Mutating a minibinder against a copper(I)-binding protein

The target is the copper(I)-binding protein from Gallaecimonas pentaromativorans.

Target sequence: MKYALLLLLLLSGPLQAKVLDVKDPWVRLVPPGSNSAGYMELTNKGSQTVVLTGVRSRDVKDISIHKTLAQQGRVSMYHVPSLSLNPGQRLTLAPGGLHLMLMDIVKPLKEGQPLRLELIFADGQTQEIEAWPRYSR

Starting binder sequence: MTYEILTIEDPDGEPAPVVIYRFDDRIDVDVYLRDPKGRAIPVVLPEMPPELTNDEVLDAARRALR

In silico complex, binder last:
């Protein structure tokens, strides 16, 4: 049991010297040829404001940040050009709210095969993460 | 798991694809809506009880969009 937990930590690697703490990154499993959405929890544990301006992947031709609002019988959505996180701030990308829109996915998403994403920040820094394709669970 | 793609009308009267994923213990549902630039993206709905018929799922999806 201890070694399985240690092995899991070792597999995640030392990407944590990066700009944001990223928890539970996943992408929606969708039929081939369909656009998808990406979700995660972002926390700025640093001392300076961080601005996420983009996301890219060699497996997805176009990724943008969007927000879905589901209010009183109407769902609307709009592009979000950037996400600003003050020190200590946490932002949640989840169904029904903020999300990544994934357009023109080069190869079909498959359970157990992570999608590599590169977070792009206003100061020119980047951070690689692995997002896991899944259904609701 | 199996899935079907069906259609409802979005609030602007345009066809909106609905993907229904059926598992033994739940239904997952995506509704594809267009952003202002006409790009279709999935709006992921809360999971639904596994016993719902397609008509019941589509009615729930319409209510979630209203």
């Amino acid at each position: 049991m201890k070694y399985a937990l240690l092995l899991l930590l070792l597999l995640s690697g030392p990407l944590q010297a990066k700009v944001l703490d990223v928890k539970d990154p996943w992408v929606r499993l969708v039929p081939p040829g369909s656009n998808s959405a990406g979700y995660m929890e972002l926390t700025n544990k640093g001392s300076q404001t961080v601005v996420l301006t983009g996301v890219r992947s060699r497996d997805v031709k176009d990724i943008s940040i969007h927000k879905t609002l589901a209010q009183q019988g109407r769902v609307s959505m709009y592009h979000v050009p950037s996400l600003s996180l003050n020190p200590g701030q946490r932002l949640t990308l989840a169904p029904g709210g903020l999300h990544l829109m994934l357009m023109d996915i080069v190869k079909p998403l498959k359970e157990g095969q992570p999608l590599r994403l590169e977070l792009i920040f206003a100061d020119g820094q980047t951070q690689e993460i692995e997002a896991w394709p899944r259904y609701s669970r | 798991m199996t899935y079907e793609i069906l259609t409802i009308e979005d609030p602007d009267g345009e066809p909106a694809p609905v993907v229904i994923y059926r598992f033994d213990d739940r239904i997952d549902v995506d509704v594809y809506l267009r952003d202002p630039k006409g790009r279709a993206i999935p709006v992921v709905l809360p999971e639904m009880p596994p016993e719902l018929t397609n008509d019941e799922v589509l009615d729930a999806a319409r209510r979630a969009l209203r």

Every structure and every effect on binding described here is a computed prediction, not a measurement.

1. Problem: What happens when binder tyrosine 3, in the first strand, is mutated to serine? Solution: The mutation is predicted to diminish binding. Tyr3 rests against target Pro31, whereas serine makes no lasting contact, and binder Tyr21 loses its hold on that proline too. Aromatic rings stack well on proline, and serine is probably too small to substitute.

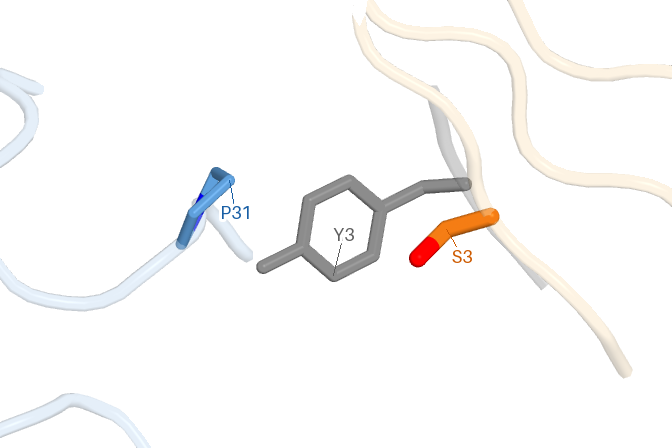
Tyrosine 3 to serine beside target Pro31, with the old side chain in gray, the new one in orange and the target in blue. In every panel, a dashed line is a polar contact in that particular model; the text counts only contacts that most of the models share.

2. Problem: How does phenylalanine 23 to tyrosine, in the binder's second strand, fare? Solution: This mutant underperforms badly in silico. Phe23 packs against target Tyr135, but the mutant cannot be placed reliably on the target. The added hydroxyl may be hard to accommodate, though there are no dependable contacts to confirm this.

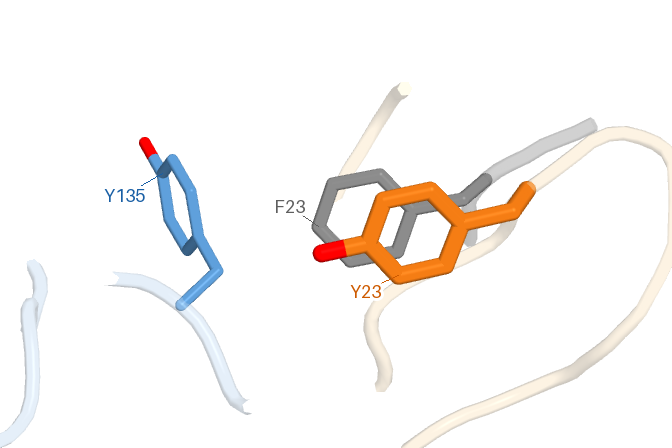
Phenylalanine 23 to tyrosine, with target Tyr135.

3. Problem: What follows from leucine 52 to alanine in a binder loop? Solution: It is predicted to boost binding, and the mutant becomes the parent sequence. Neither residue touches the target steadily. Elsewhere, hydrogen bonds disappear from binder Asp35 to target His66 and from binder Glu47 to target Ser136, so the contacts do not explain the gain.

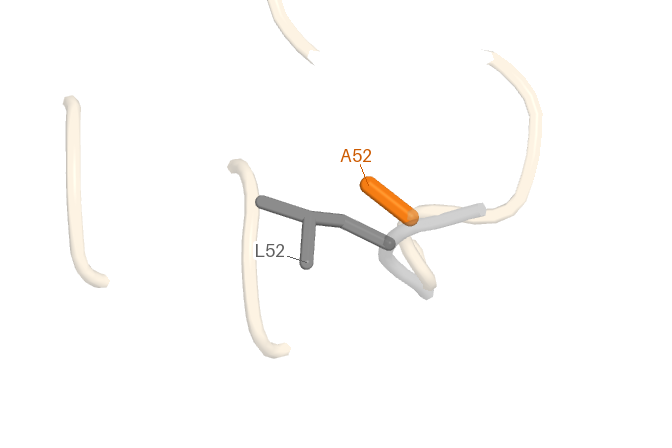
Leucine 52 to alanine, with no target residue near enough to draw.

4. Problem: What does arginine 26 to glutamine do in the binder's third strand? Solution: Predicted binding diminishes sharply. Arg26 hydrogen-bonds to target Ser136 and lies against target Arg137, despite their like charges. Glutamine keeps only the packing, and the salt bridges from binder Asp25 and Glu47 to Arg137 vanish. Arginine may help organize this charged cluster, which would outweigh the repulsion.

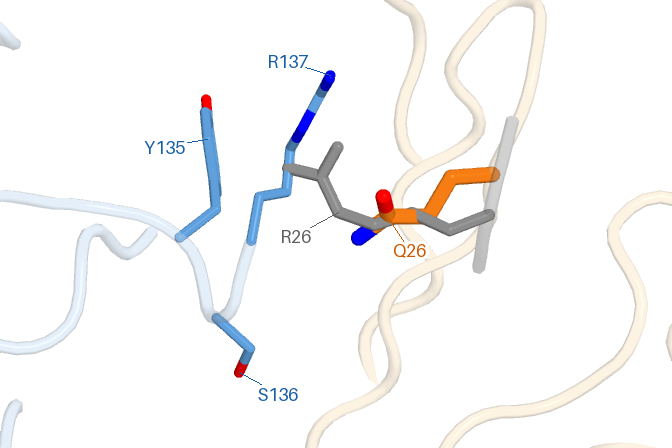
Arginine 26 to glutamine, with target Tyr135, Ser136 and Arg137.

5. Problem: How does aspartate 12 to glutamate, in a binder loop, compare with the parent sequence? Solution: It underperforms in silico. Both acids form a salt bridge with target Arg74. However, the backbone hydrogen bond from binder Leu65 to target Val75 gives way to one from binder Arg66 to target Arg74. Keeping the charge apparently does not guarantee the same fit nearby.

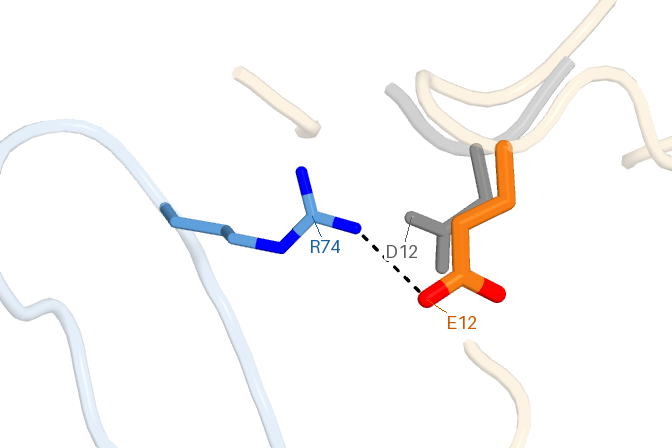
Aspartate 12 to glutamate, with target Arg74.

6. Problem: What if the binder's third strand takes arginine 26 to aspartate, aspartate 28 to tyrosine and leucine 33 to threonine together? Solution: The mutant falls far below the parent sequence in silico and has no trustworthy placement. In the parent, Arg26 contacts target Ser136 and Arg137, binder Asp28 pairs with target Arg28 and hydrogen-bonds to Ser136, and Leu33 covers target Val75, Ser76 and Met77. Polar and nonpolar contacts are at stake together, so no single mutation can be blamed.

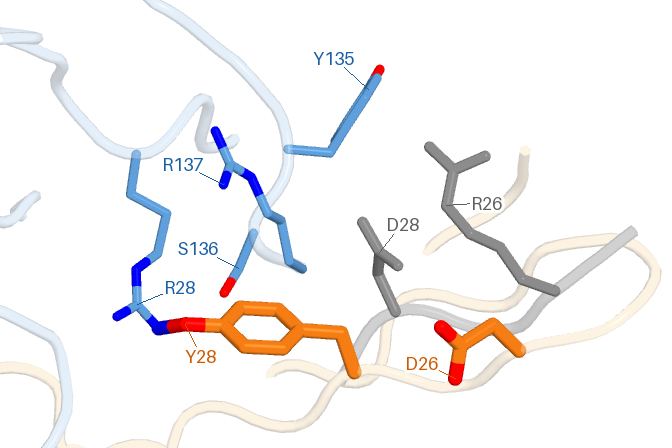
Aspartate 28 to tyrosine and arginine 26 to aspartate, with target Arg28, Tyr135, Ser136 and Arg137.

7. Problem: What is the effect of binder aspartate 12 to serine? Solution: Binding is predicted to diminish. The short, neutral serine gives up the salt bridge to target Arg74, and the backbone bond again shifts from binder Leu65 to Arg66. Since glutamate keeps the bridge and also underperforms, lost charge is unlikely to be the whole explanation.

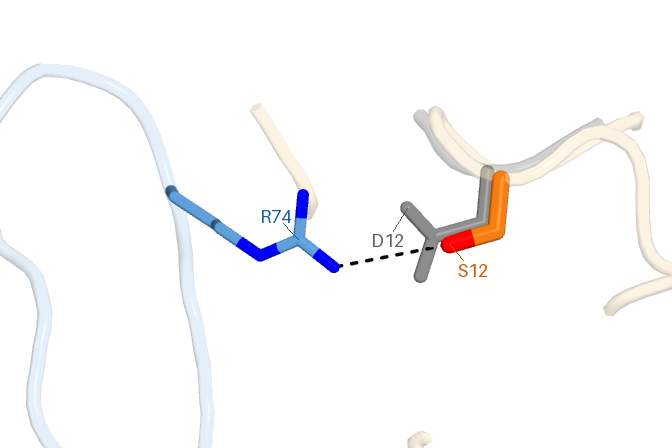
Aspartate 12 to serine, with target Arg74.

8. Problem: How does the binder respond to tyrosine 21 to tryptophan, tyrosine 32 to valine and alanine 40 to arginine, spread over three strands? Solution: Predicted binding diminishes greatly, and the mutant's position on the target is uncertain. In the parent sequence, Tyr21 hydrogen-bonds to the backbone of target Leu29 and packs against target Pro31 and Tyr135. Tyr32 and the backbone of Ala40 both bond to target Asn35. Removing the tyrosine hydroxyls or crowding position 40 could each matter, but this mutant cannot separate them.

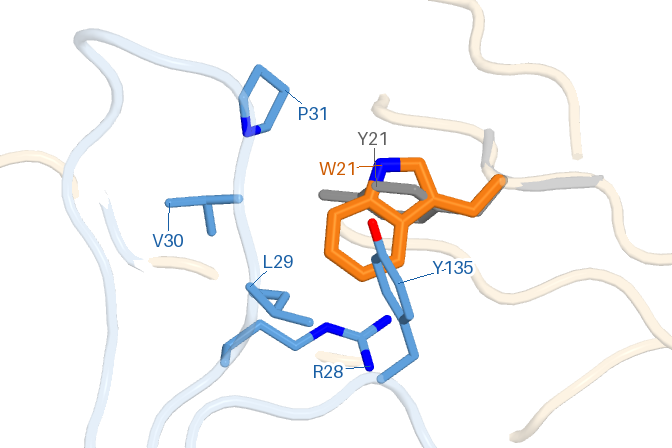
Tyrosine 21 to tryptophan, overlaid on the parent's pose, with target Arg28, Leu29, Val30, Pro31 and Tyr135.

9. Problem: What comes of leucine 65 to phenylalanine in the binder's helix? Solution: In silico, the mutant underperforms. Leu65 makes a backbone hydrogen bond with target Val75, while phenylalanine only grazes target Gly73 and Arg74. Binder Arg66 gains a backbone bond to Gly73, but binder Asp12 loses its salt bridge to Arg74. The rigid ring may shift how the helix end meets the target.

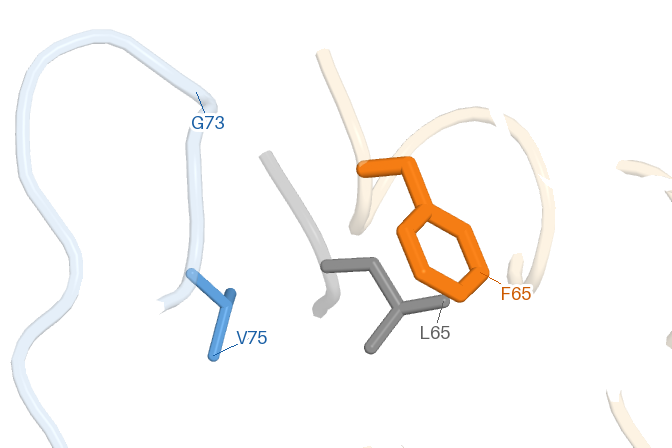
Leucine 65 to phenylalanine, with target Gly73 and Val75.

10. Problem: Where does glutamate 47 to threonine, in the fourth strand, leave the binder? Solution: It is predicted to diminish binding. Glu47 forms a salt bridge with target Arg137, whereas threonine merely brushes target Ser136. Binder Asp25 and Arg26 lose contact with Arg137 as well, suggesting that the long acidic side chain holds that arginine within their reach.

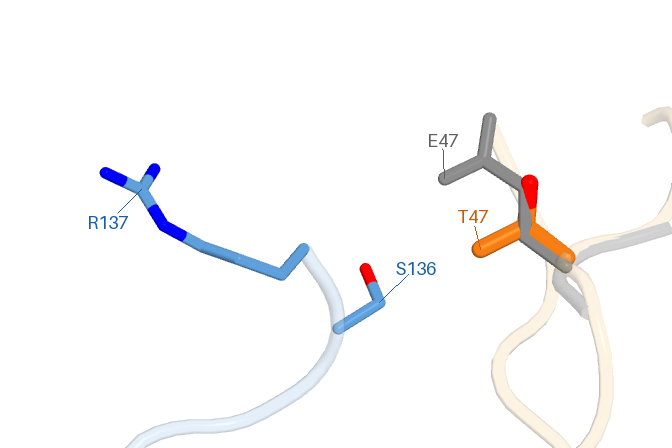
Glutamate 47 to threonine, with target Ser136 and Arg137.

11. Problem: What about isoleucine 41 to alanine, also in the binder's fourth strand? Solution: This mutant outperforms the parent sequence in silico and replaces it. Ile41 packs against target Met77, His99 and Met101, and alanine still reaches the methionines. Binder Asp35 regains its hydrogen bond to target His66, and binder Tyr32 settles against target Asn35. A lone methyl group may let the strands seat more comfortably here.

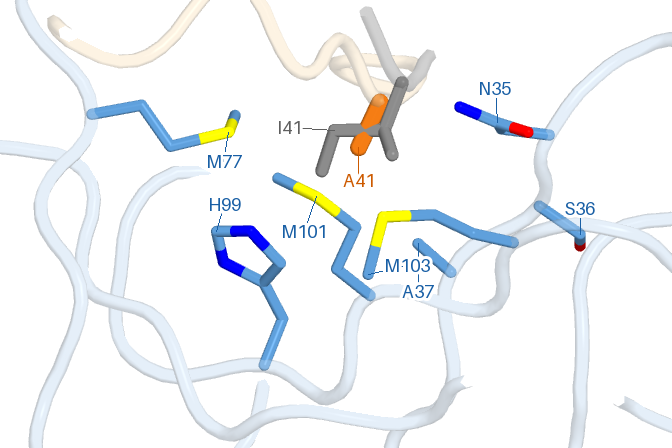
Isoleucine 41 to alanine, with target residues including Met77, His99 and Met101.

12. Problem: How does proline 46 to methionine, further along that strand, perform? Solution: The mutation is predicted to boost binding and joins the parent sequence. Neither residue has a persistent target contact, but binder Val43 now packs against target His99 and binder Leu45 against target Arg28. Binder Tyr32 also switches its hydrogen bond from target Asn35 to Ser34. Proline restricts the backbone, so its removal may let neighboring residues adjust.

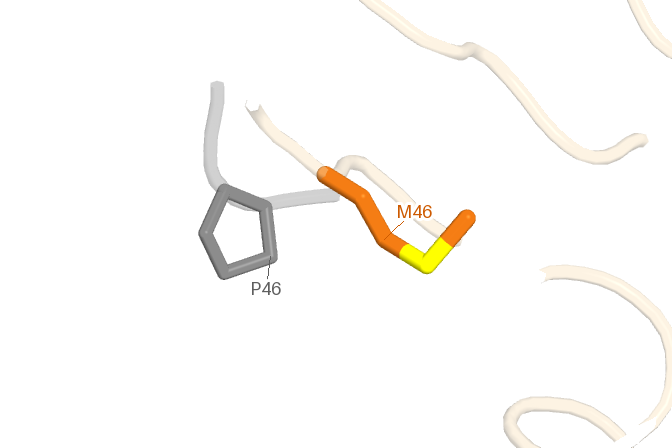
Proline 46 to methionine, with no target residue within drawing range.

13. Problem: What happens with binder alanine 41 to histidine? Solution: The mutant underperforms in silico. Alanine touches just target Met101 in this parent, while histidine also reaches target Asn35, Met77 and Met103 and hydrogen-bonds to His99. Meanwhile, binder Val43 leaves His99 and binder Tyr32 loses its bond to target Ser34. The ring probably wins its contacts by displacing its neighbors.

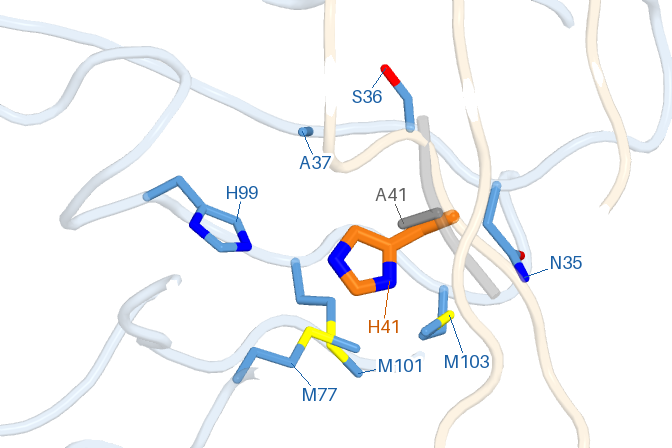
Alanine 41 to histidine, with target residues including Asn35, Met77, His99, Met101 and Met103.

14. Problem: What results from combining tyrosine 21 to leucine, phenylalanine 23 to aspartate and leucine 33 to glutamate in the binder? Solution: A steep drop in binding is predicted, with no dependable model of the complex. The mutations remove the rings that meet target Tyr135 and the hydroxyl that bonds to the backbone of target Leu29. They also put a charge where leucine covers target Val75, Ser76 and Met77. Acids generally suit such packing poorly, although each mutation's share is unknown.

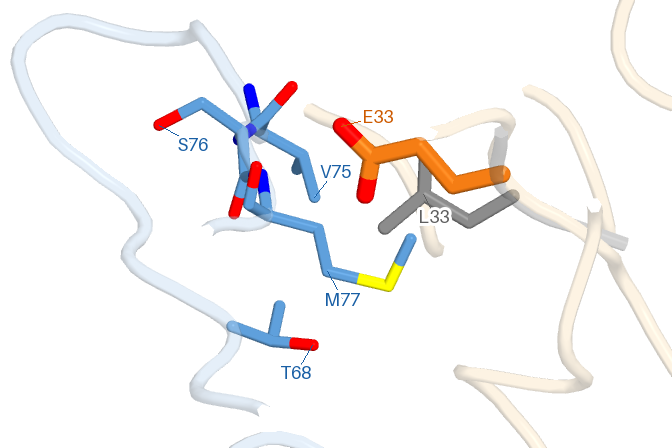
Leucine 33 to glutamate, with target Thr68, Val75, Ser76 and Met77.

15. Problem: How does a binder with aspartate 12 to asparagine, arginine 26 to glutamate and leucine 33 to asparagine fare? Solution: It underperforms in silico by a wide margin. Asn12 loses the salt bridge to target Arg74, and Asn33 only skims the patch around target Val75 and Met77. Glu26 gains a salt bridge to target Arg137, but binder Glu47 loses its own. An attractive new charge pair does not rescue this combination, whose individual effects remain unresolved.

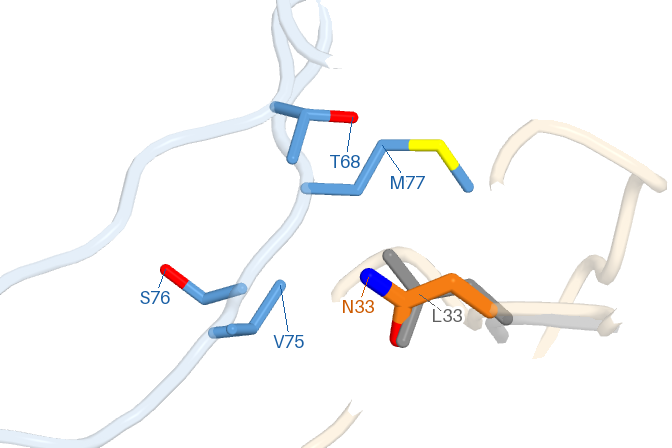
Leucine 33 to asparagine, with target Thr68, Val75, Ser76 and Met77.

16. Problem: What does binder phenylalanine 23 to leucine do on its own? Solution: Predicted binding diminishes. Leucine fails to keep the contact with target Tyr135, and binder Arg26 loses its hydrogen bond to target Ser136 and its packing on Arg137. Taken with the tyrosine mutant, this suggests that the position needs phenylalanine's particular shape, a flat ring with no polar tip.

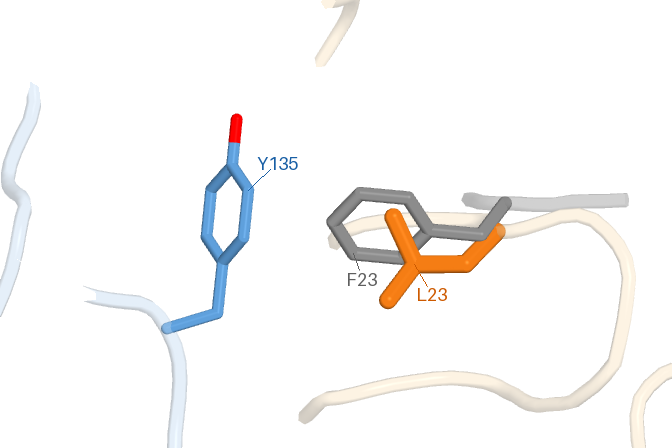
Phenylalanine 23 to leucine, with target Tyr135.

17. Problem: What is the outcome of binder alanine 41 to leucine? Solution: It is predicted to diminish binding severely. Leucine extends beyond target Met101 to Asn35, Met77 and Met103, which looks like a good hydrophobic match. Yet alanine now outperforms isoleucine, histidine and leucine in silico. The likely lesson is that bulk here hinders the overall fit, however many neighbors it touches.

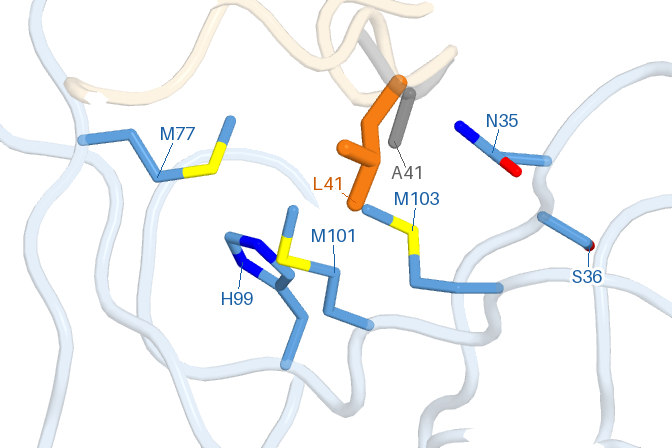
Alanine 41 to leucine, with target residues including Asn35, Met77, Met101 and Met103.

18. Problem: What happens when the binder takes aspartate 12 to glutamate, leucine 45 to asparagine and leucine 65 to methionine together? Solution: The mutant outperforms the parent sequence in silico, and all three mutations are kept. Glu12 only grazes target Arg74, Asn45 stays on target Arg28 but leaves Pro95, and Met65 gives up the backbone bond to target Val75. Binder Pro11 now packs against Arg74, while binder Tyr32 and Asp35 bond to target Asn35 and His66. Binder Asp28, however, loses its salt bridge to Arg28. These trades do not clearly explain the gain or single out a mutation, and Glu12 alone underperforms in an earlier parent.

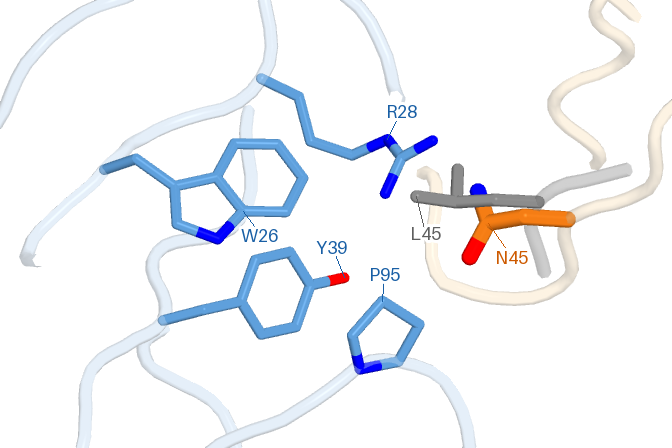
Leucine 45 to asparagine, with target Trp26, Arg28, Tyr39 and Pro95.

Mutant 18 is the best design overall, with a confidently modelled interface and far better predicted binding than the start. It carries Glu12, Ala41, Asn45, Met46, Ala52 and Met65.

Final binder sequence: MTYEILTIEDPEGEPAPVVIYRFDDRIDVDVYLRDPKGRAAPVVNMEMPPEATNDEVLDAARRAMR

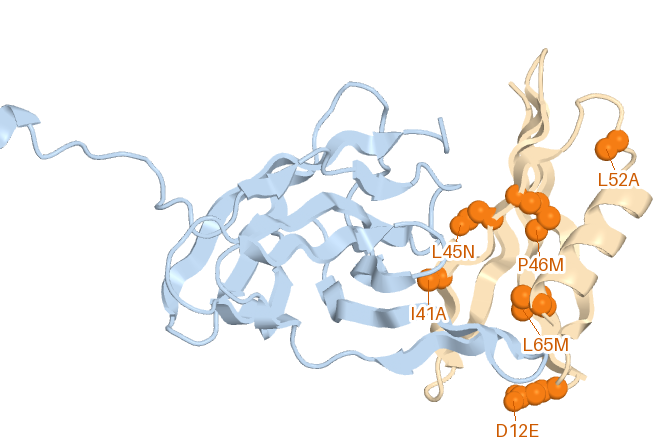
The final complex, with the target in pale blue, the binder in pale orange and the side chains that differ from the start as orange spheres.

The predictions favor aromatic side chains against target Pro31 and Tyr135, supplied by binder Tyr3, Tyr21 and Phe23. Around target Arg137, they favor binder Glu47 and Asp25 with Arg26 retained alongside. Target Arg28 pairs with binder Asp30, while binder Tyr32, Asp35 and the backbone of Ala40 hydrogen-bond to target Asn35 or His66. Binder Leu33 supplies nonpolar cover for target Val75 and Met77, though it is only ever mutated in combination, so its importance is less certain.

Facing target Met77 and Met101, the predictions favor a small alanine at binder position 41. They also prefer methionine to proline at 46 and alanine to leucine at 52, both without steady target contact. They argue against bulk at binder position 41, serine at 3, tyrosine or leucine at 23, neutral replacements for Arg26 or Glu47 of the kinds tried, and phenylalanine at 65.